Editing a minibinder against shikimate kinase

The target is shikimate kinase from Planctomycetota: MAPPLPMQRFILIGLRATGKSSVGRAIARLSGGTFLDLDDAVAVAAGSCSAHDAFVALGEPAFRALEVAALDDALRTGAHTVIALGGGTPMAPGAHAMIEAARALGWRVILLDAPDEVLSERIRQSPGTRPSLTGAAPDQEVAEIRTRRWTTFERLADLVVPTDALNASELAQGIVSAID

The starting binder is: MKEIIEEALIGKLGPRTIDQLKFALWFLHKALGLISKEDLKKLFEIIKKSSSYEEALKKVKEYIDKNVN

Folding the sequences together gives this model.
Amino acid sequence: MAPPLPMQRFILIGLRATGKSSVGRAIARLSGGTFLDLDDAVAVAAGSCSAHDAFVALGEPAFRALEVAALDDALRTGAHTVIALGGGTPMAPGAHAMIEAARALGWRVILLDAPDEVLSERIRQSPGTRPSLTGAAPDQEVAEIRTRRWTTFERLADLVVPTDALNASELAQGIVSAID
Amino acid sequence: MKEIIEEALIGKLGPRTIDQLKFALWFLHKALGLISKEDLKKLFEIIKKSSSYEEALKKVKEYIDKNVN
């Protein structure tokens, strides 16, 4: 048995509204680590108020390049033990290989999920409706994006965690307990 | 009941990894109340002593068949 690392290290991926930030913060608190929301790092790098505003201002290719640069920096510095990725970050050119390399170095990739109808409802209930990525109603948009991304998410994940039955604190307990 | 436990154990929509198996058992305990805390501890020890996912899954199923509804 290899000696344990001093602290567990996690990358959280998943569709919009699965709770990546909430669960990530809870994991960091329980494990004594620190949390980074990659969207915040991207927003700062873009000089924008939010990752969404950066996406709108820059367009997708430039936004994805910033995501990859931010992720690379976070993984190289090791400043944070829990990193939540944006919903599209694993799709960015080079991100898949980078995440796989991190797994080989001991990072565990947690895929958060919930049924499409739960995600659609969470999106509808968000204050200040976000612009659609596809132009479709939330139900159709969630399903379309899931179809595009799920194979990539599944290949990257060490663990799939449903977020529709338990709160972030409870889920963090389960994740930390399951991963030595 | 048995179908729910089996679906969680097989990782029907998730990866076939030790992490997933442990989380599924924890979920069966915490969210569904289908596995006692005592049984969960014993199952984690069984998994720890296993050398592969396939061995762990087999032993977990055997334990549950004998000791859990």
């Amino acid at each position: 048995m290899a000696p344990p690392l001093p602290m567990q290290r996690f990358i959280l991926i998943g569709l919009r509204a699965t709770g990546k930030s909430s669960v990530g913060r809870a994991i960091a608190r329980l494990s004594g680590g620190t949390f980074l929301d990659l969207d915040d790092a991207v927003a700062v790098a873009a000089g924008s108020c939010s990752a969404h505003d950066a996406f709108v201002a820059l367009g997708e290719p430039a936004f994805r390049a910033l995501e990859v640069a931010a992720l690379d920096d976070a993984l190289r510095t090791g400043a944070h033990t829990v990193i939540a990725l944006g919903g599209g970050t694993p799709m960015a050119p080079g991100a898949h290989a980078m995440i796989e390399a991190a797994r080989a170095l001991g990072w565990r990739v947690i895929l958060l999920d919930a049924p499409d109808e739960v995600l659609s409802e969470r999106i509808r209930q968000s204050p200040g409706t976000r612009p659609s990525l596809t132009g479709a109603a939330p139900d159709q948009e969630v399903a379309e994006i899931r179809t595009r991304r799920w194979t990539t998410f599944e290949r990257l994940a060490d663990l799939v965690v449903p977020t529709d039955a338990l709160n972030a604190s409870e889920l963090a307990q389960g994740i930390v307990s399951a991963i030595d | 009941m048995k179908e729910i436990i089996e679906e969680a154990l097989i990782g029907k929509l998730g990866p076939r990894t030790i992490d997933q198996l442990k989380f599924a058992l924890w979920f069966l305990h915490k969210a569904l109340g289908l596995i006692s805390k005592e049984d969960l501890k014993k199952l984690f020890e069984i998994i720890k002593k296993s050398s592969s996912y396939e061995e762990a899954l087999k032993k977990v199923k055997e334990y549950i068949d004998k000791n859990v509804n």

All structures and outcomes here are computed predictions about the binding interface, not measurements.

Is Lys30Arg expected to increase the binder's affinity for the target? No; little change is expected. Lys30, on the binder's second helix, rests against the target's Glu170. Arginine keeps that contact and adds a salt bridge, but exposed charge pairs compete with water, which may be why it earns nothing. The starting design remains the parent, the best so far, on which each round builds.

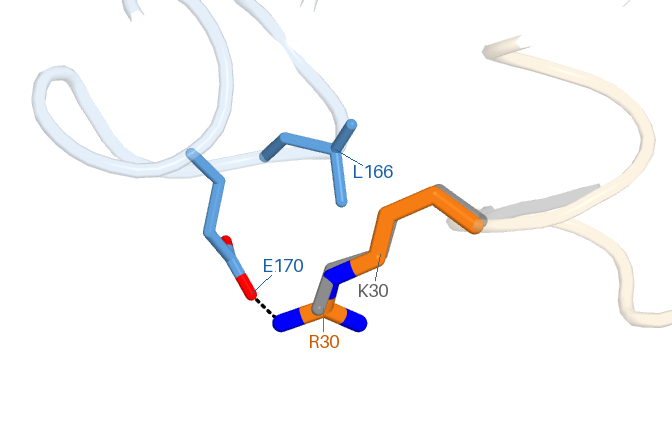
Lys30Arg beside the target's Leu166 and Glu170, with the old side chain gray, the new one orange and target residues blue. Only one of the repeated predictions is pictured each time, with dashes for its possible hydrogen bonds; the description keeps to bonds found in a majority of the models.

Is Gly14Pro/Trp26Arg an upgrade or a downgrade? A large predicted downgrade, with no reliable bound structure. The binder's loop residue Gly14 only grazes the target's Val160, while its Trp26 lies across Leu166, Glu170, Gln173 and Gly174. Proline restricts the loop and arginine replaces a broad ring with a flexible charged chain; either could be responsible.

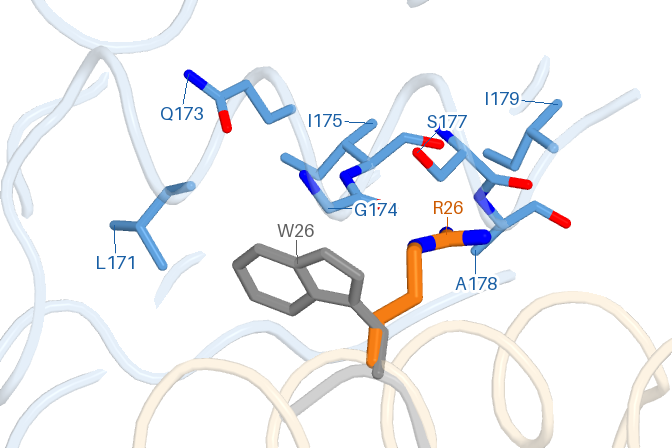
Trp26Arg, overlaid on the parent's pose, near the target's Gln173, Gly174 and Ser177.

Should Gln20Phe/Phe23Leu bind worse than the parent? Yes, far worse by prediction, and its placement is uncertain. In the parent's second helix, Gln20 lies against the target's Leu159 and Val160 and hydrogen bonds to the Val160 backbone. Phe23 nestles among Leu159, Val161, Gly174 and Ile175. Phenylalanine cannot make glutamine's bond and leucine fills less space than a ring, but this round cannot separate the two effects.

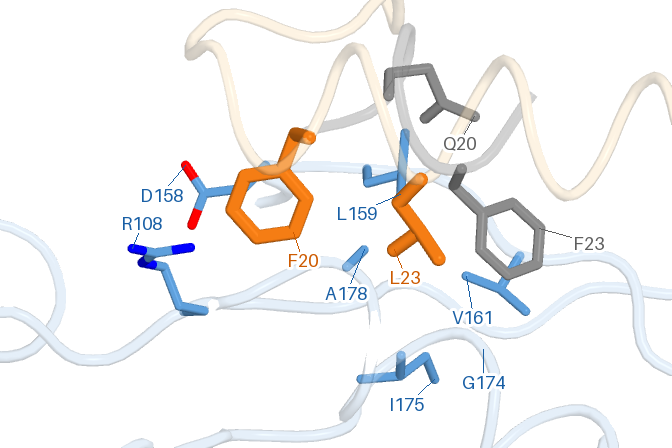
Gln20Phe/Phe23Leu near the target's Leu159, Val161, Gly174 and Ile175.

Suppose we can afford only variants that improve binding: does Trp26Ser qualify? It doesn't; predicted binding goes down. Serine just brushes the target's Gly174, and the binder's Thr17 loses its hydrogen bond to the Asp158 backbone. New contacts from the binder's Phe23 to Pro162 and Lys30 to Gln173 do not compensate. Glycine leaves an open patch on the target's helix, which probably needs a large side chain to cover it.

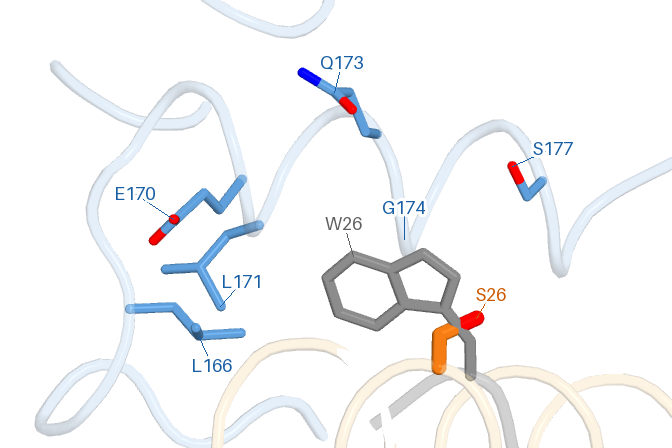
Trp26Ser facing the target's Glu170, Gln173 and Gly174.

What about Lys22Ile/Ala31Ile, good idea or bad? Bad; predicted binding drops sharply, and no dependable complex emerges. On the parent's second helix, Lys22 touches the target's Ala178, hydrogen bonds to its backbone and pairs with Asp180, while Ala31 sits against Leu166. Isoleucine cannot supply those polar links at 22 and may crowd position 31.

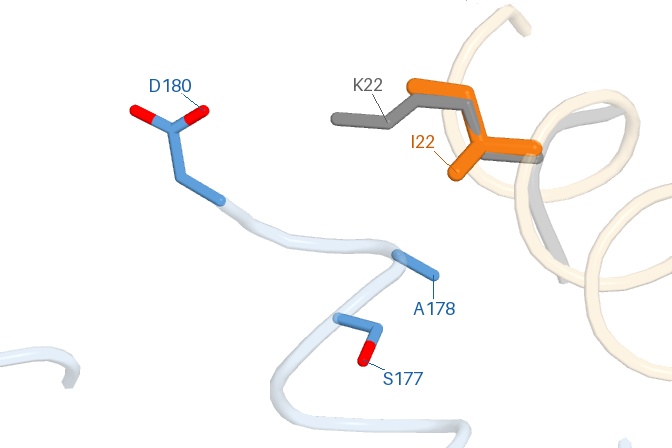
Lys22Ile near the target's Ser177, Ala178 and Asp180.

Is Trp26Tyr expected to increase affinity? Yes, a large increase is expected. Tyrosine gives up the target's Leu166 but still covers Glu170, Gln173 and Gly174, and adds a hydrogen bond to the Glu170 backbone. Nearby, the binder's Lys22 gains a bond to the Ser177 backbone, Phe23 reaches Ala178 and Lys30 meets Leu166, while its Pro15 and Thr17 let go of Asp158. A smaller ring with a polar tip seems to seat the helix better. This variant becomes the parent.

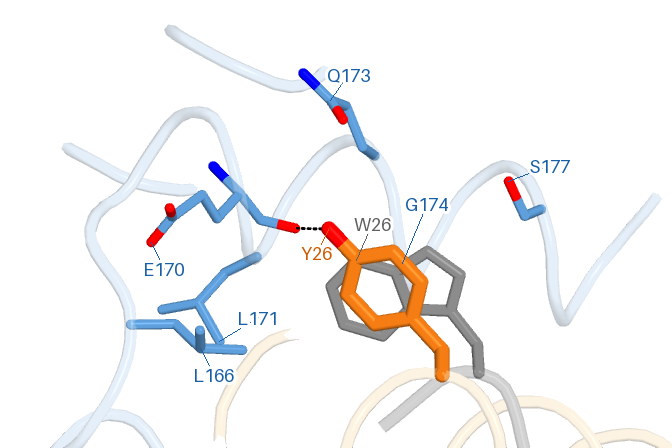
Trp26Tyr facing the target's Glu170, Gln173 and Gly174.

Is Phe23Ala an upgrade or a downgrade? A steep downgrade in the prediction, which finds no convincing way to dock it. The parent's Phe23 contacts the target's Leu159, Val161, Gly174, Ile175 and Ala178, a nonpolar groove between strand and helix. A methyl group would leave that groove mostly empty, so this lone edit suggests the ring is an anchor.

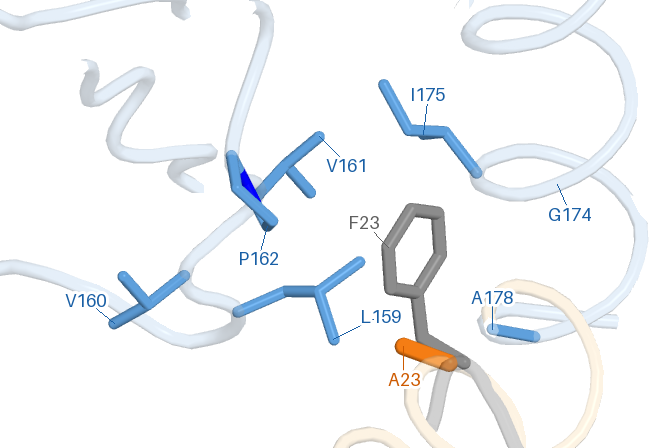
Phe23Ala, overlaid on the parent's pose, among the target's Leu159, Val161, Gly174 and Ile175.

Should Asp19Lys/Gln20Asn bind worse than the parent? Yes, it is predicted to be worse. Asp19, on the binder's second helix, forms a salt bridge with the target's Arg108; lysine still touches Ile179 but puts like charges together. The shorter Asn20 keeps the Val160 backbone bond but no longer nestles against that residue. The binder's Lys22 also loses its bond to Ala178, and Phe23 slips off Leu159. Repulsion and shorter reach may both contribute.

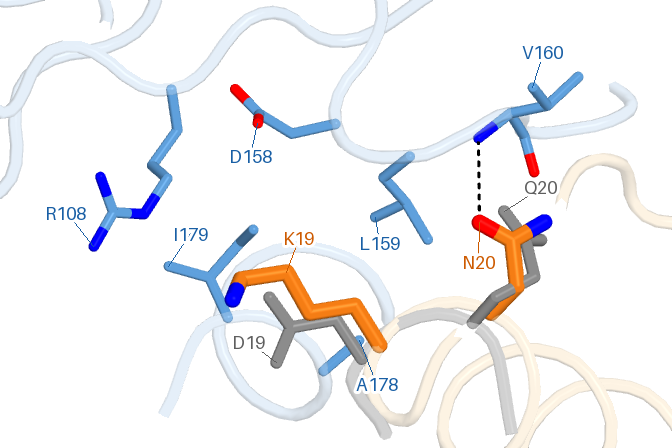
Asp19Lys/Gln20Asn near the target's Arg108, Leu159, Val160 and Ile179.

If only gains count, does Phe27Tyr/Phe44Trp qualify? It does; predicted binding goes up. On the binder's second helix, Phe27 lies against the target's Ala165 and Leu166, whereas tyrosine lies against Pro162 and Leu166. On its third helix, Trp44 touches Ser177 as phenylalanine did, and its loop residue Leu13 now reaches Pro162. Better coverage of that proline, a good partner for aromatic rings, may explain the gain, though neither edit can claim it alone. Both pass into the new parent.

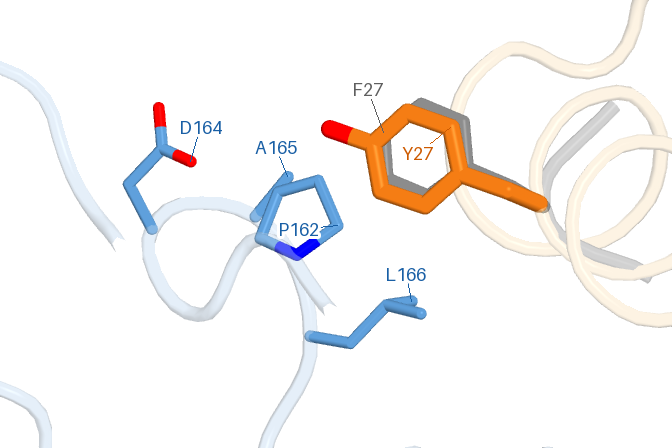
Phe27Tyr beside the target's Pro162, Ala165 and Leu166.

And Lys22Phe, good idea or bad? Bad; modelled affinity falls a long way. The ring still touches the target's Ala178 but forfeits the backbone bonds to Ser177 and Ala178 and the salt bridge to Asp180. The binder's Gln20 also loses Val160, and Leu13 loses Pro162. Backbone carbonyls are exposed where a helix ends, and lysine's positive tip probably suits them and the neighboring acid as no hydrophobic group can.

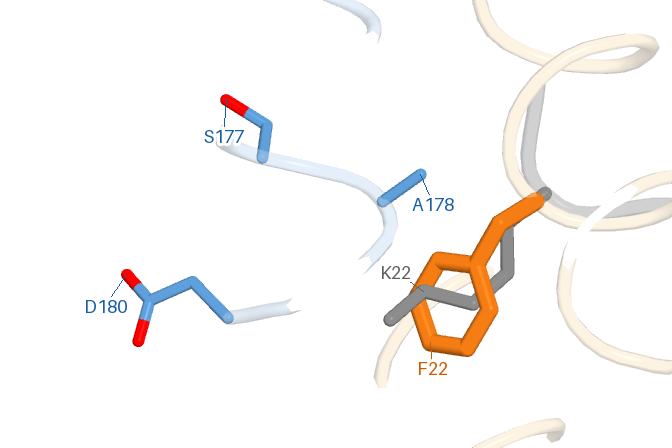
Lys22Phe near the target's Ser177, Ala178 and Asp180.

Is Thr17Ser/Asp19Glu expected to increase affinity? No; essentially no change is expected. The binder's loop position 17 only skims the target's Asp158 with either side chain. Glu19 preserves the Arg108 salt bridge and Ile179 contact and also reaches Ala178. The chemistry is much the same, and the parent stays.

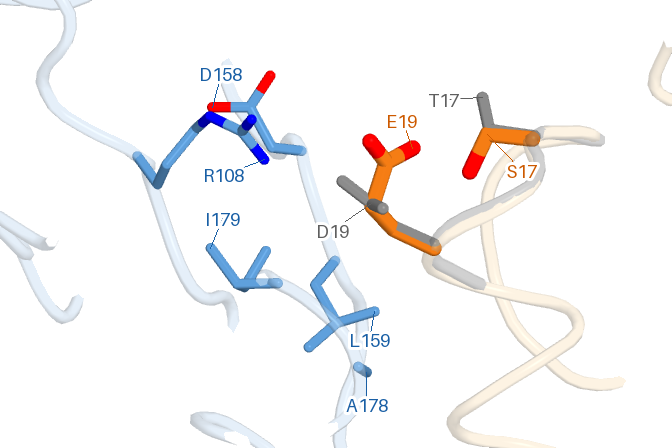
Thr17Ser/Asp19Glu near the target's Arg108, Asp158, Ala178 and Ile179.

Is Lys30Ser an upgrade or a downgrade? Neither; the prediction is a sideways move. Serine keeps the target's Leu166 and gives up Glu170. Since arginine also made little difference, the binder's position 30 appears to contribute little through charge or length.

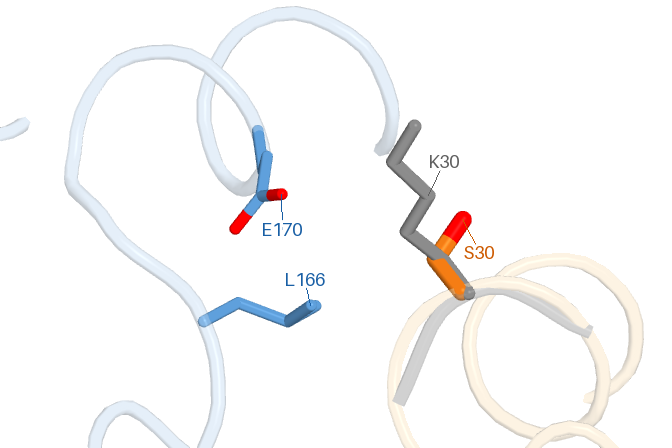
Lys30Ser beside the target's Leu166 and Glu170.

Should Asp19Glu alone bind worse than the parent? No, it is predicted to bind about the same. Glutamate again holds the target's Arg108 and Ile179 and adds Ala178, while the binder's Lys22 loses its bond to the Ala178 backbone. Either acid seems to serve, and the parent keeps aspartate.

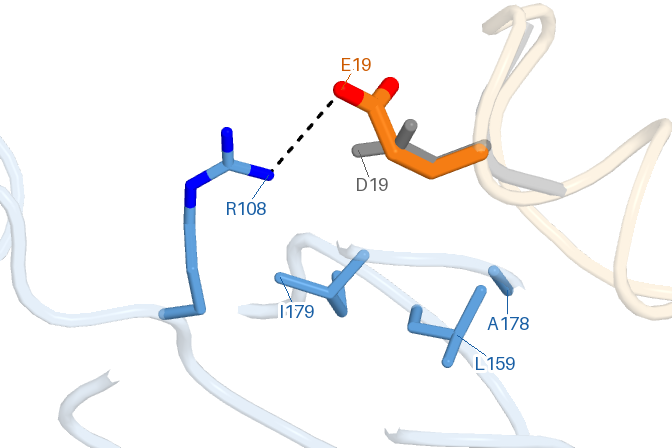
Asp19Glu near the target's Arg108, Ala178 and Ile179.

On a budget for improvements only, does Phe23Met/Tyr26Gln qualify? It doesn't; predicted binding plunges, leaving no trustworthy bound arrangement. The binder loses both the ring in the target's Leu159 and Val161 groove and the ring over Gly174 that bonds to Glu170. Flexible chains probably match these surfaces poorly, though we cannot apportion the loss.

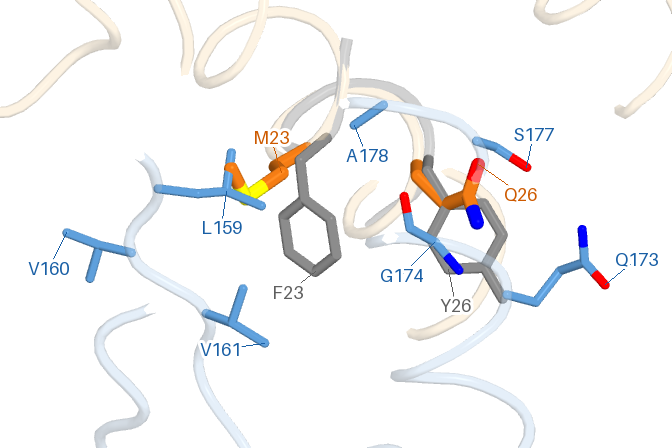
Phe23Met/Tyr26Gln, overlaid on the parent's pose, near the target's Leu159, Val161, Gln173 and Gly174.

How about Gln20Ala/Lys22Pro, good idea or bad? Bad; computed binding is far weaker, and where the binder sits is unclear. Alanine cannot reproduce Gln20's bond to the target's Val160, nor can proline make Lys22's links to Ser177, Ala178 and Asp180. Proline may also distort the binder's main contact helix.

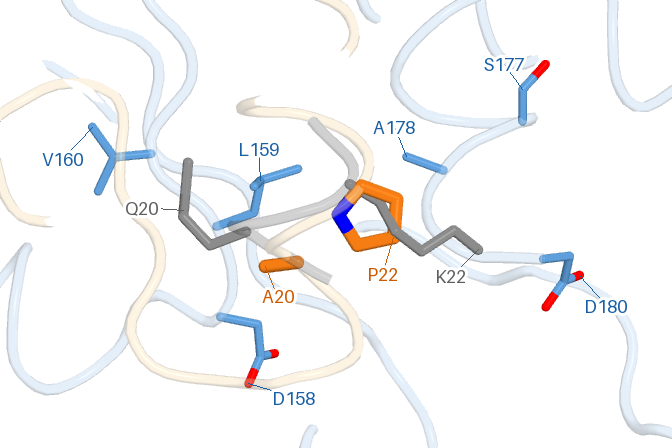
Gln20Ala/Lys22Pro near the target's Val160, Ser177, Ala178 and Asp180.

Is Ile47Val expected to increase affinity? No; it is expected to stay about level. This position on the binder's third helix makes no lasting contact with the target before or after, so removing one carbon plausibly goes unnoticed. The parent stands.

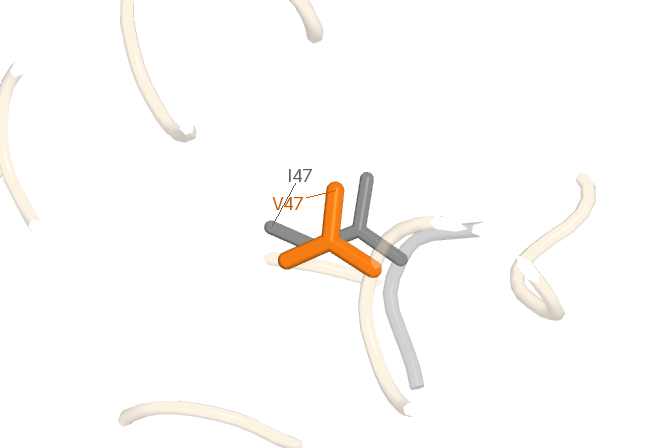
Ile47Val, with no target residue close enough to be drawn.

The best design overall carries Trp26Tyr/Phe27Tyr/Phe44Trp and is predicted to bind far better than the start, with a confidently modelled interface.

Its sequence is: MKEIIEEALIGKLGPRTIDQLKFALYYLHKALGLISKEDLKKLWEIIKKSSSYEEALKKVKEYIDKNVN

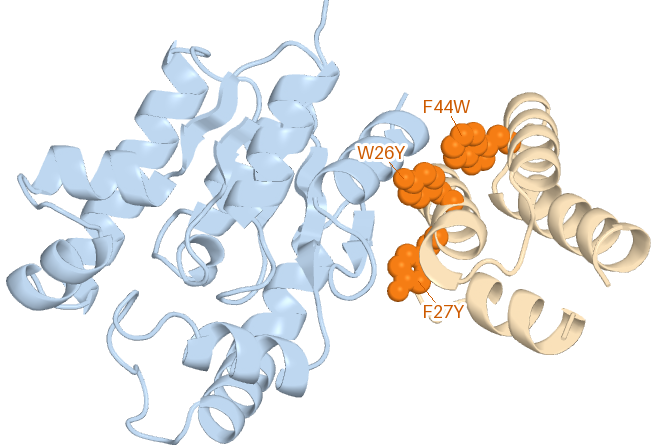
The final complex, with the target pale blue, the binder pale orange and side chains that differ from the start as orange spheres.

So what does this target want? The predictions favor a binder helix that brings aromatic rings to the surface between the target's Leu159 to Pro162 strand and its last helix. They favor phenylalanine at binder position 23 to fill the nonpolar groove, and tyrosine at 26 to cover Gly174 and bond to the Glu170 backbone. Tyr27, against Pro162 and Leu166, and Trp44, against Ser177, are favored as a pair.

Around those rings, the predictions favor lysine at binder position 22 for the target's Ser177, Ala178 and Asp180. An acid at 19 facing Arg108 and glutamine at 20 reaching the Val160 backbone also look worth keeping, though they were removed only alongside other edits. Positions 17, 30 and 47 tolerate the changes tried. The clearest things to avoid are tiny side chains at 23 or 26 and a hydrophobic replacement for Lys22; a positive charge at 19 and proline within the contact helix are also suspect.